Mutating a nanobody against a HotDog domain protein

The target is an acyl-CoA thioesterase-like N-terminal HotDog domain-containing protein from an Actinomycetes bacterium: MTQPEALLLERLAVVLATSPAVPYLGLRGEIVDARVVVTLPGLEQHVGDVSQRSVHGGVLAAFLETAALAMLQAHGSGDPVKALSFTSAFVRPAQVVDTYAAVDVVRIGRRIAHVRVGAWQGDVDNFVATGQGTFSLR

The starting binder is a 117-residue nanobody: EVQLVESGGGLVQPGGSLRLSCVGSGRTFDIGSMGWYRQAPGQEPEFLARIFRDGSTWYADSVKGRFTISRDLAKSTVYLQMDYLKPEDTAVYYCNAFLTRRFAFAWGQGTQVTVSS

In silico complex, binder last:
């Protein structure tokens, strides 16, 4: 792990430790394939579809948005970031296992950031959900 | 293990200053960033300031311009200089450290700051 990734991971951990949404979701930061990602653990409280035993869509949506907010805050000055819009798309049912989200900043201006989030389980090619949105920077 | 001990709290009049210290001991090579929080009775804990290994700092809006975080890396010590203190700054002040190998936080026991005439 290089120093830039180590610093970003530490900043992300600090942000997640103070986030109101994190106790419910159980989010953590970690390194996966040399990238800093946000991880949603596979918890029974996240089950939405009993017949398929899949993660609730609302949990996935909250996860994607929270990951985007936290990563933007970790990259910046630590000031809170606010969501202006966020749209989720569910690609396939998510199993009750760890889900990883990578956050890509598509465009960053002085006051607005545009972000995409991709989430997967197991193999990085096994996408379960995506999201995109705009966020107010301070 | 890492232990953190805060000091420098006390009673001060409005408009006064205090300098808090937090000394880390034990496995101090594991310490990454160090920060300060406070909690007043009946309120949620409040983030104040944090300093990272690269020297970068984060501050809460409520204390920007009045509080300054600094460090002495050789002593594994972080400081919080608090100027222009107000009665609303009355709280227990906590230091914490992010432990890079443990991926976890260590907390001090806290030091009381009371701003009162």
């Amino acid at each position: 792990m290089t120093q830039p990734e180590a610093l970003l991971l530490e900043r992300l951990a600090v942000v997640l430790a103070t986030s109101p949404a994190v106790p419910y979701l159980g989010l953590r930061g970690e390194i996966v394939d040399a990238r800093v990602v946000v991880t949603l653990p596979g918890l029974e409280q996240h089950v939405g579809d009993v017949s398929q035993r899949s993660v609730h869509g609302g949990v996935l949506a909250a996860f994607l948005e929270t990951a985007a907010l936290a990563m933007l805050q970790a990259h910046g000055s630590g000031d809170p970031v606010k969501a202006l819009s966020f749209t989720s798309a569910f690609v396939r049912p998510a199993q009750v296992v760890d889900t990883y989200a990578a956050v890509d900043v598509v465009r960053i201006g002085r006051r607005i950031a545009h972000v995409r989030v991709g989430a997967w389980q197991g193999d990085v090619d096994n996408f379960v959900a995506t999201g995109q949105g705009t966020f107010s920077l301070r | 293990e890492v232990q953190l001990v805060e000091s420098g709290g006390g009673l001060v009049q409005p408009g006064g200053s205090l300098r808090l210290s937090c000394v880390g001991s034990g496995r101090t090579f594991d310490i990454g960033s160090m920060g300060w929080y406070r909690q007043a009775p009946g309120q949620e804990p409040e983030f104040l300031a944090r300093i990272f290994r690269d020297g970068s700092t984060w501050y809460a809006d409520s204390v920007k311009g009045r509080f300054t975080i600094s460090r002495d890396l050789a002593k594994s010590t972080v400081y919080l200089q608090m100027d222009y203190l107000k009665p609303e700054d009355t709280a227990v002040y906590y230091c914490n450290a992010f432990l890079t190998r443990r991926f976890a936080f260590a907390w001090g026991q806290g030091t009381q700051v009371t701003v009162s005439s």

The site centres on the target's first helix, including Leu7, Glu10, Arg11 and Val14, with a strand around Gly29 and a loop around Ser77 nearby. The nanobody meets it with its three CDR loops and some framework. Numbering is sequential along each chain, not by an antibody scheme. All structures and outcomes here are computed predictions, and none is an assay measurement.

Round 1 makes R50K in CDR2 with F103M and F105L in CDR3, and ranks lower than the start. The original side chains rest against the target helix: Arg50 on Val14, Phe103 on Leu9 and Ala13, and Phe105 on Val14 and Ala17. The variant cannot be placed reliably, so contacts offer no explanation.

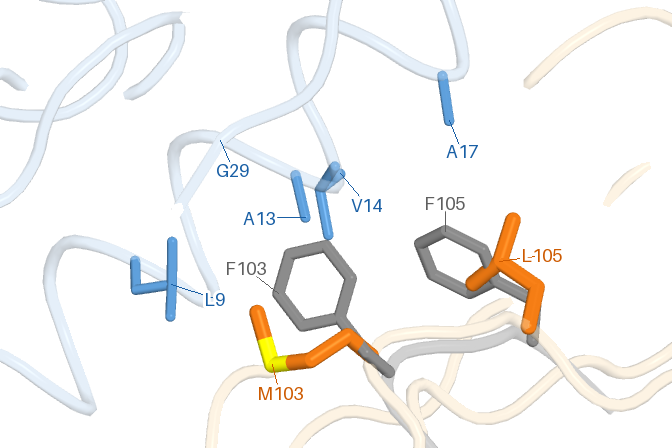
F103M and F105L near target Leu9, Ala13, Val14 and Ala17, with old side chains gray, new ones orange and target residues blue. Only one of the repeated predictions is pictured each time, with dashes for its possible hydrogen bonds; only those that persist from model to model count as bonds in the text.

Round 2 tries T100L and F103N in CDR3 and ranks far higher, becoming the running best. Thr100 only grazes the target's Glu10, whereas the longer leucine lies against it. Asn103 trades the ring's nonpolar contacts for a hydrogen bond to the backbone of target Gly29. An amide plausibly suits that strand, though either mutation could drive the gain.

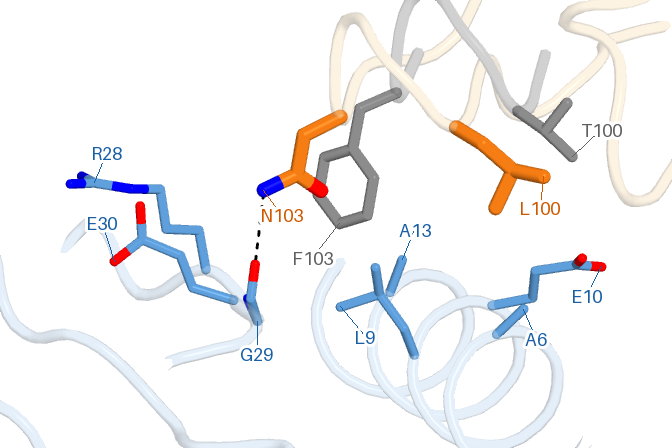
F103N and T100L near target Leu9, Glu10, Ala13 and Gly29.

In round 3, R53S in CDR2 ranks higher and is kept. Arg53 forms a salt bridge with the target's Glu10, while serine hydrogen-bonds to it through both backbone and side chain. The binder's Ser33 also settles against Glu10, and its Leu100 reaches target Ala6. A short polar residue seems to let the loops fit more closely.

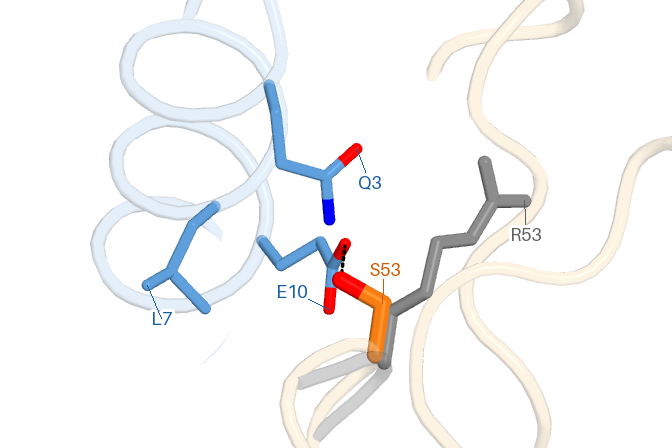
R53S with target Gln3, Leu7 and Glu10.

Round 4 combines S33G in CDR1 with R102S and A104R in CDR3. It ranks higher, and all three carry forward. Gly33 makes a backbone hydrogen bond to the target's Glu10, and the binder's Arg50 gains a salt bridge there, but Ser53 loses its bonds and Phe105 leaves target Ala17. Positions 102 and 104 make no lasting contact before or after, so the gain has no clear source.

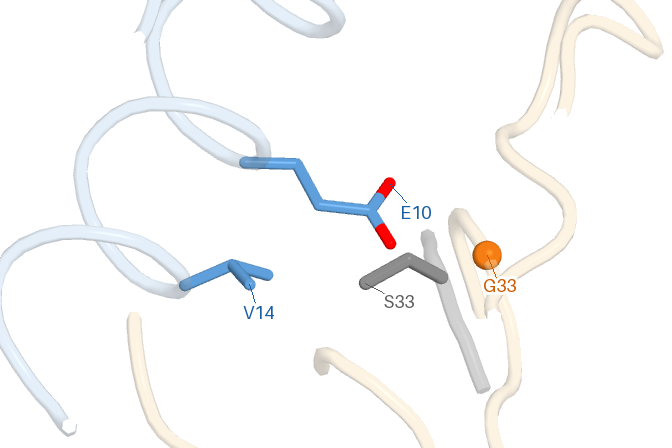
S33G with target Glu10 and Val14.

Round 5, with G33S, R50G and L100F, ranks higher and becomes the running best. Gly50 gives up the arginine's contacts with target Glu10 and Val14. Ser33 lies against Glu10 again, and Ser53 recovers its hydrogen bonds. Phe100 covers target Met1, Ala6 and Glu10, where leucine reached only Ala6, and framework Tyr37 meets target Thr18. Broader nonpolar contact may outweigh the lost salt bridge.

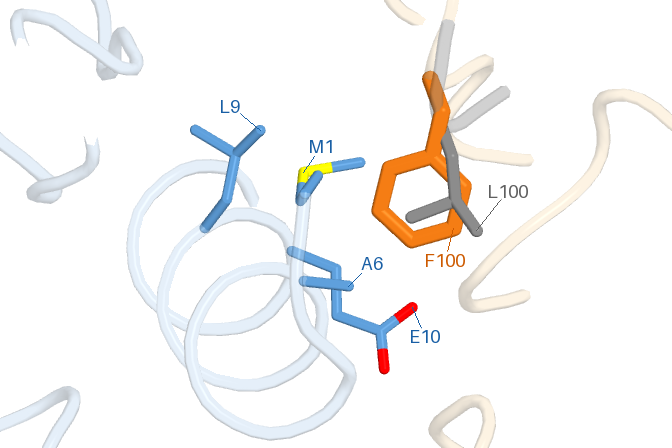
L100F with target Met1, Ala6, Leu9 and Glu10.

Round 6 makes F52S in CDR2 and ranks far lower. Phe52 spreads across the target's Leu7, Glu10, Arg11 and Val14, and with serine no dependable pose emerges. The ring probably anchors the binder by covering nonpolar surface, including the stems of the charged side chains, that a serine cannot span.

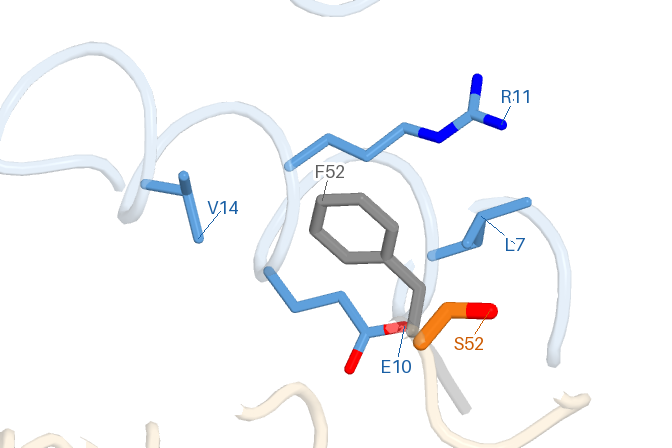
F52S laid onto the earlier pose, with target Leu7, Glu10, Arg11 and Val14.

F98M in CDR3, the mutation of round 7, ranks lower. Phe98 sits on the target's Leu9, Glu10 and Ala13, while methionine holds no steady contact and the binder shifts. Both are hydrophobic, which suggests that the flat, rigid shape of the ring matters too.

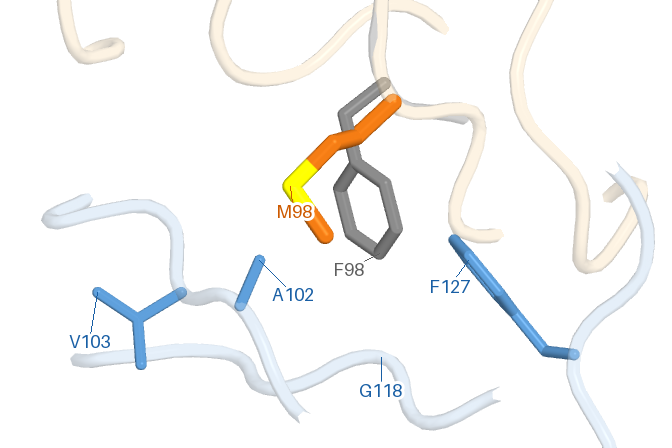
F98M with the old binder laid onto the new pose, showing target Ala102, Val103, Gly118 and Phe127.

Round 8 brings S33G, D54N and F100Y, and ranks lower. Gly33 keeps the backbone bond to target Glu10 but no longer nestles against it. Asn54 touches target Leu7 as aspartate did, and Tyr100 keeps the ring's contacts while adding a hydrogen bond to Glu10. The binder's Phe105 loses target Ala17. These small changes explain little, especially as S33G was also part of round 4's gain.

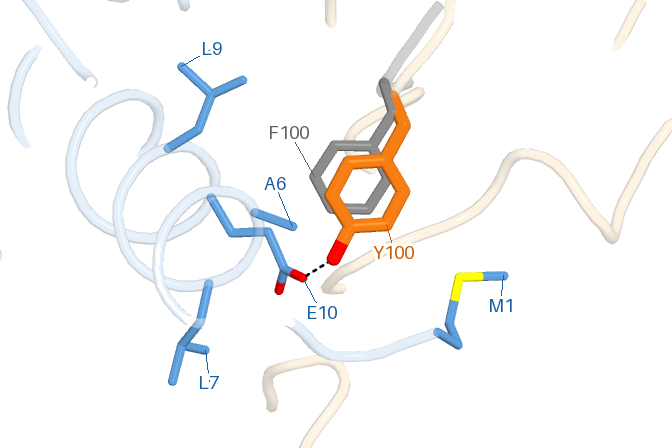
F100Y with target Met1, Ala6, Leu7, Leu9 and Glu10.

Round 9 restores two starting residues, S53R and N103F, and ranks far lower. This removes the serine that bonds to target Glu10 and the asparagine that bonds to target Gly29, and the pose becomes uncertain. Round 3 suggests that the arginine accounts for at least part of the drop.

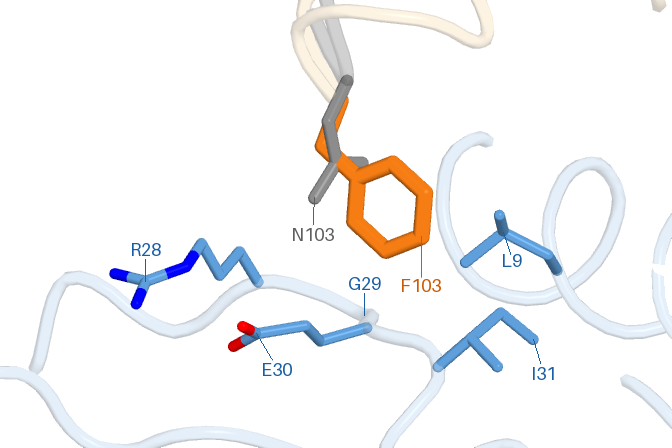
N103F laid onto the earlier pose, with target Leu9 and Arg28 through Ile31.

With F52Y and N103S, round 10 ranks far lower. The binder adopts a different pose, in which Tyr52 touches target Arg11 and His75 and leaves Leu7, Glu10 and Val14. Ser103 lacks the bond to target Gly29. The added hydroxyl may fit poorly against the helix, or serine may be too short to reach the strand.

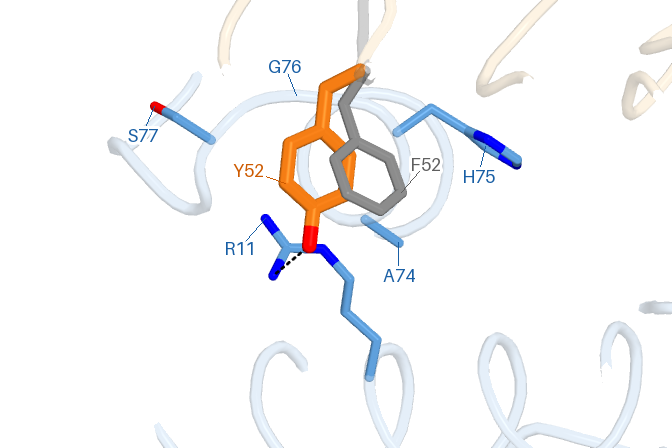
F52Y with the old binder laid onto the new pose, showing target Arg11 and Ala74 through Ser77.

Round 11 pairs S33E with F98Y and ranks far lower. Both original residues lie against the target's Glu10, and the variant has no trustworthy pose to inspect. A glutamate at 33 could repel Glu10, while a hydroxyl at 98 could disturb the ring's fit beside target Leu9 and Ala13.

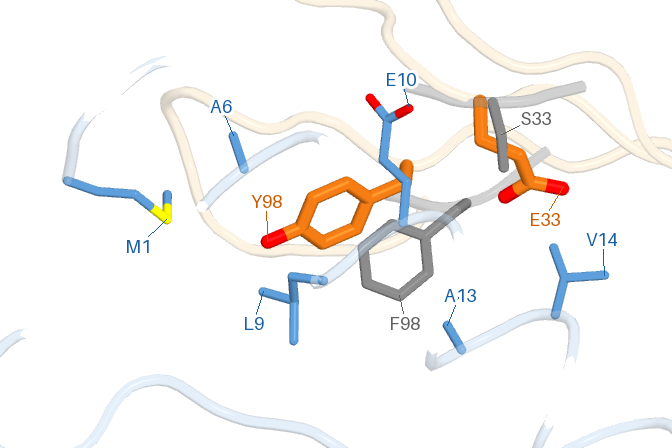
F98Y and S33E near target Leu9, Glu10, Ala13 and Val14.

In round 12, S56D in CDR2 with F100R and R104Q ranks far lower. Asp56 turns a hydrogen bond with target Arg11 into a salt bridge, and the binder's Asp54 gains one too. But the pose shifts: Arg100 leaves target Met1 and Ala6 and only brushes Glu10, and Phe52 loses target Leu7. Position 104 still has no steady partner. The charge pairs apparently do not repay the lost nonpolar contact.

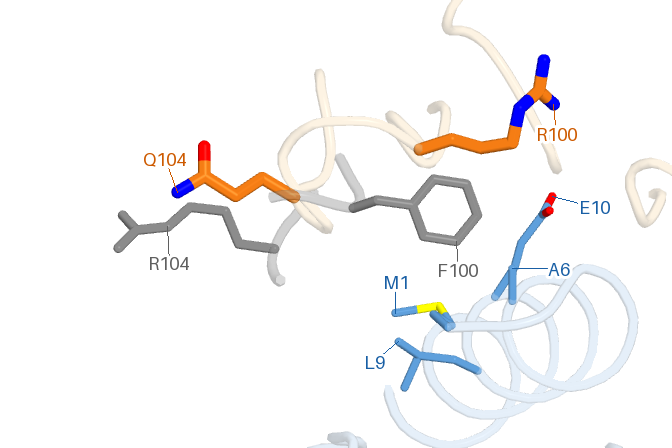
F100R and R104Q with target Met1, Ala6, Leu9 and Glu10.

Round 13 tries S33A, F52L and W58Y, and ranks far lower. Ala33 keeps serine's contacts, but Leu52 misses the target's Leu7 and Val14. Trp58, in CDR2, spans target Arg11, Val14, Val15, Ala74, Ser77 and Gly78 and hydrogen-bonds to the Ser77 backbone, whereas tyrosine just skims Arg11 and Ser77. The smaller side chains at 52 and 58 probably leave too much surface uncovered.

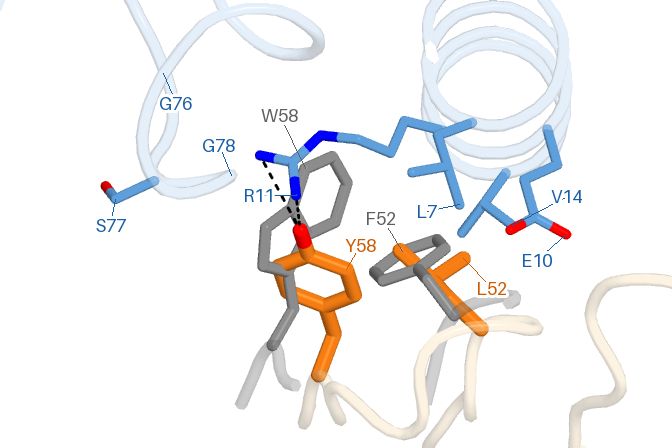
W58Y and F52L near target Leu7, Arg11, Val14 and Ser77.

Round 14 makes F100R and N103F and ranks lower. Arg100 again hardly meets target Glu10, despite their opposite charges. Phe103 exchanges the Gly29 hydrogen bond for contact with target Leu9 and Glu30. The binder also loses Ser33's backbone bond to Glu10 and Lys64's salt bridge to target Asp79. The ring at 103 does not appear to offset these losses.

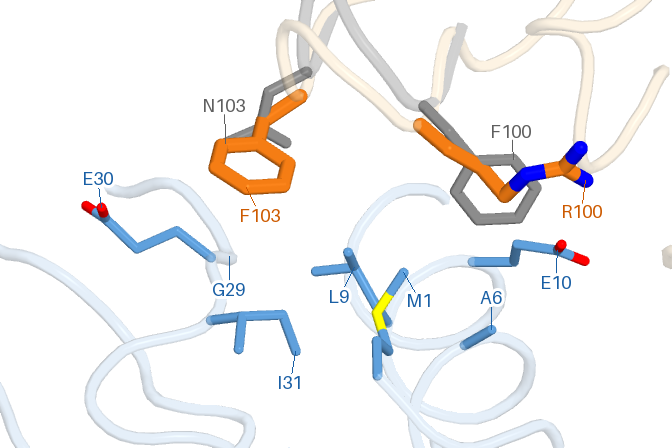
N103F and F100R near target Met1, Leu9, Glu10, Gly29 and Glu30.

S33H, S56Y and W58T together rank far lower in round 15. His33 keeps the backbone bond to target Glu10 and leans on Val14. Tyr56 loses the bond to target Arg11, Thr58 retains none of the tryptophan's contacts, and Phe52 slips off target Leu7. Losing the broad indole ring is a likely cause, though it is not tested alone.

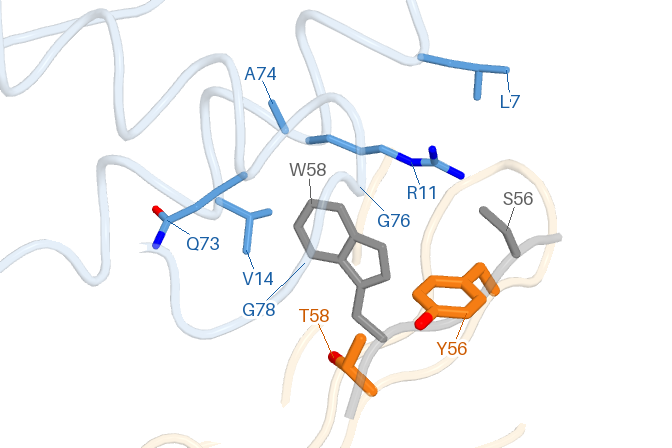
W58T and S56Y near target Arg11, Val14, Ala74 and Gly78.

Round 16, with F52H, S56N and F105L, ranks far lower. It replaces the ring over target Leu7 and Val14, the serine bonded to target Arg11, and the ring over target Ala13, Val14 and Ala17. No reliable pose remains. A more polar residue at 52 and a smaller one at 105 could both weaken the predicted hold on the helix.

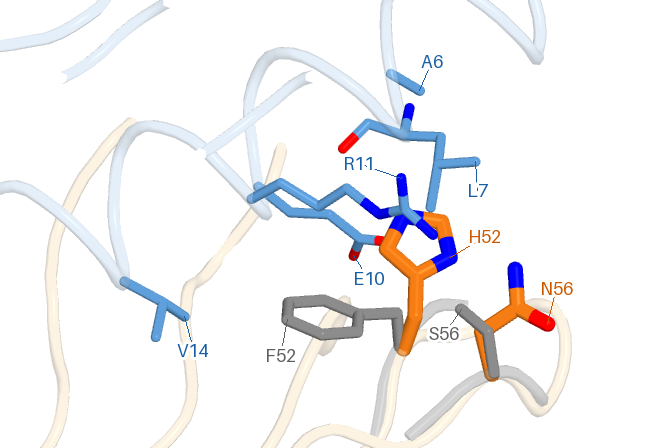
F52H and S56N laid onto the earlier pose, with target Leu7, Glu10, Arg11 and Val14.

The best design overall comes from round 5. It ranks far higher than the start, has a confidently predicted interface, and carries R50G, R53S, L100F in place of the original Thr100, R102S, F103N and A104R: EVQLVESGGGLVQPGGSLRLSCVGSGRTFDIGSMGWYRQAPGQEPEFLAGIFSDGSTWYADSVKGRFTISRDLAKSTVYLQMDYLKPEDTAVYYCNAFLFRSNRFAWGQGTQVTVSS

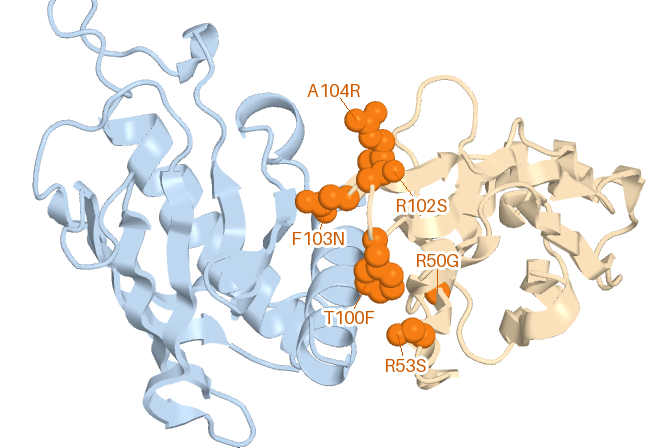
The final complex, target pale blue and binder pale orange, with side chains that differ from the start as orange spheres.

The predictions favor a binder that covers this target's first helix with aromatic rings. Phe52 and Phe98 have the clearest support, since each is replaced alone and the design falls. Trp58 bridges the helix and the Ser77 loop, Phe100 covers the Met1 end, and Phe105 lies over Ala13 to Ala17, although their evidence comes from combined mutations.

Around those rings, the predictions favor small polar residues: Ser53 and Ser33 at the target's Glu10, Ser56 at its Arg11, and Asn103 at its Gly29 backbone. Of these, only Ser53 is tested alone. Framework Asp61 and Lys64 pair with target Arg138 and Asp79 but are never varied, and positions 50, 102 and 104 end up without steady contacts. The predictions argue against shrinking the rings, assuming that tyrosine can stand in for them, putting an acid at 33, or placing arginine at 53 or 100 just because Glu10 is nearby.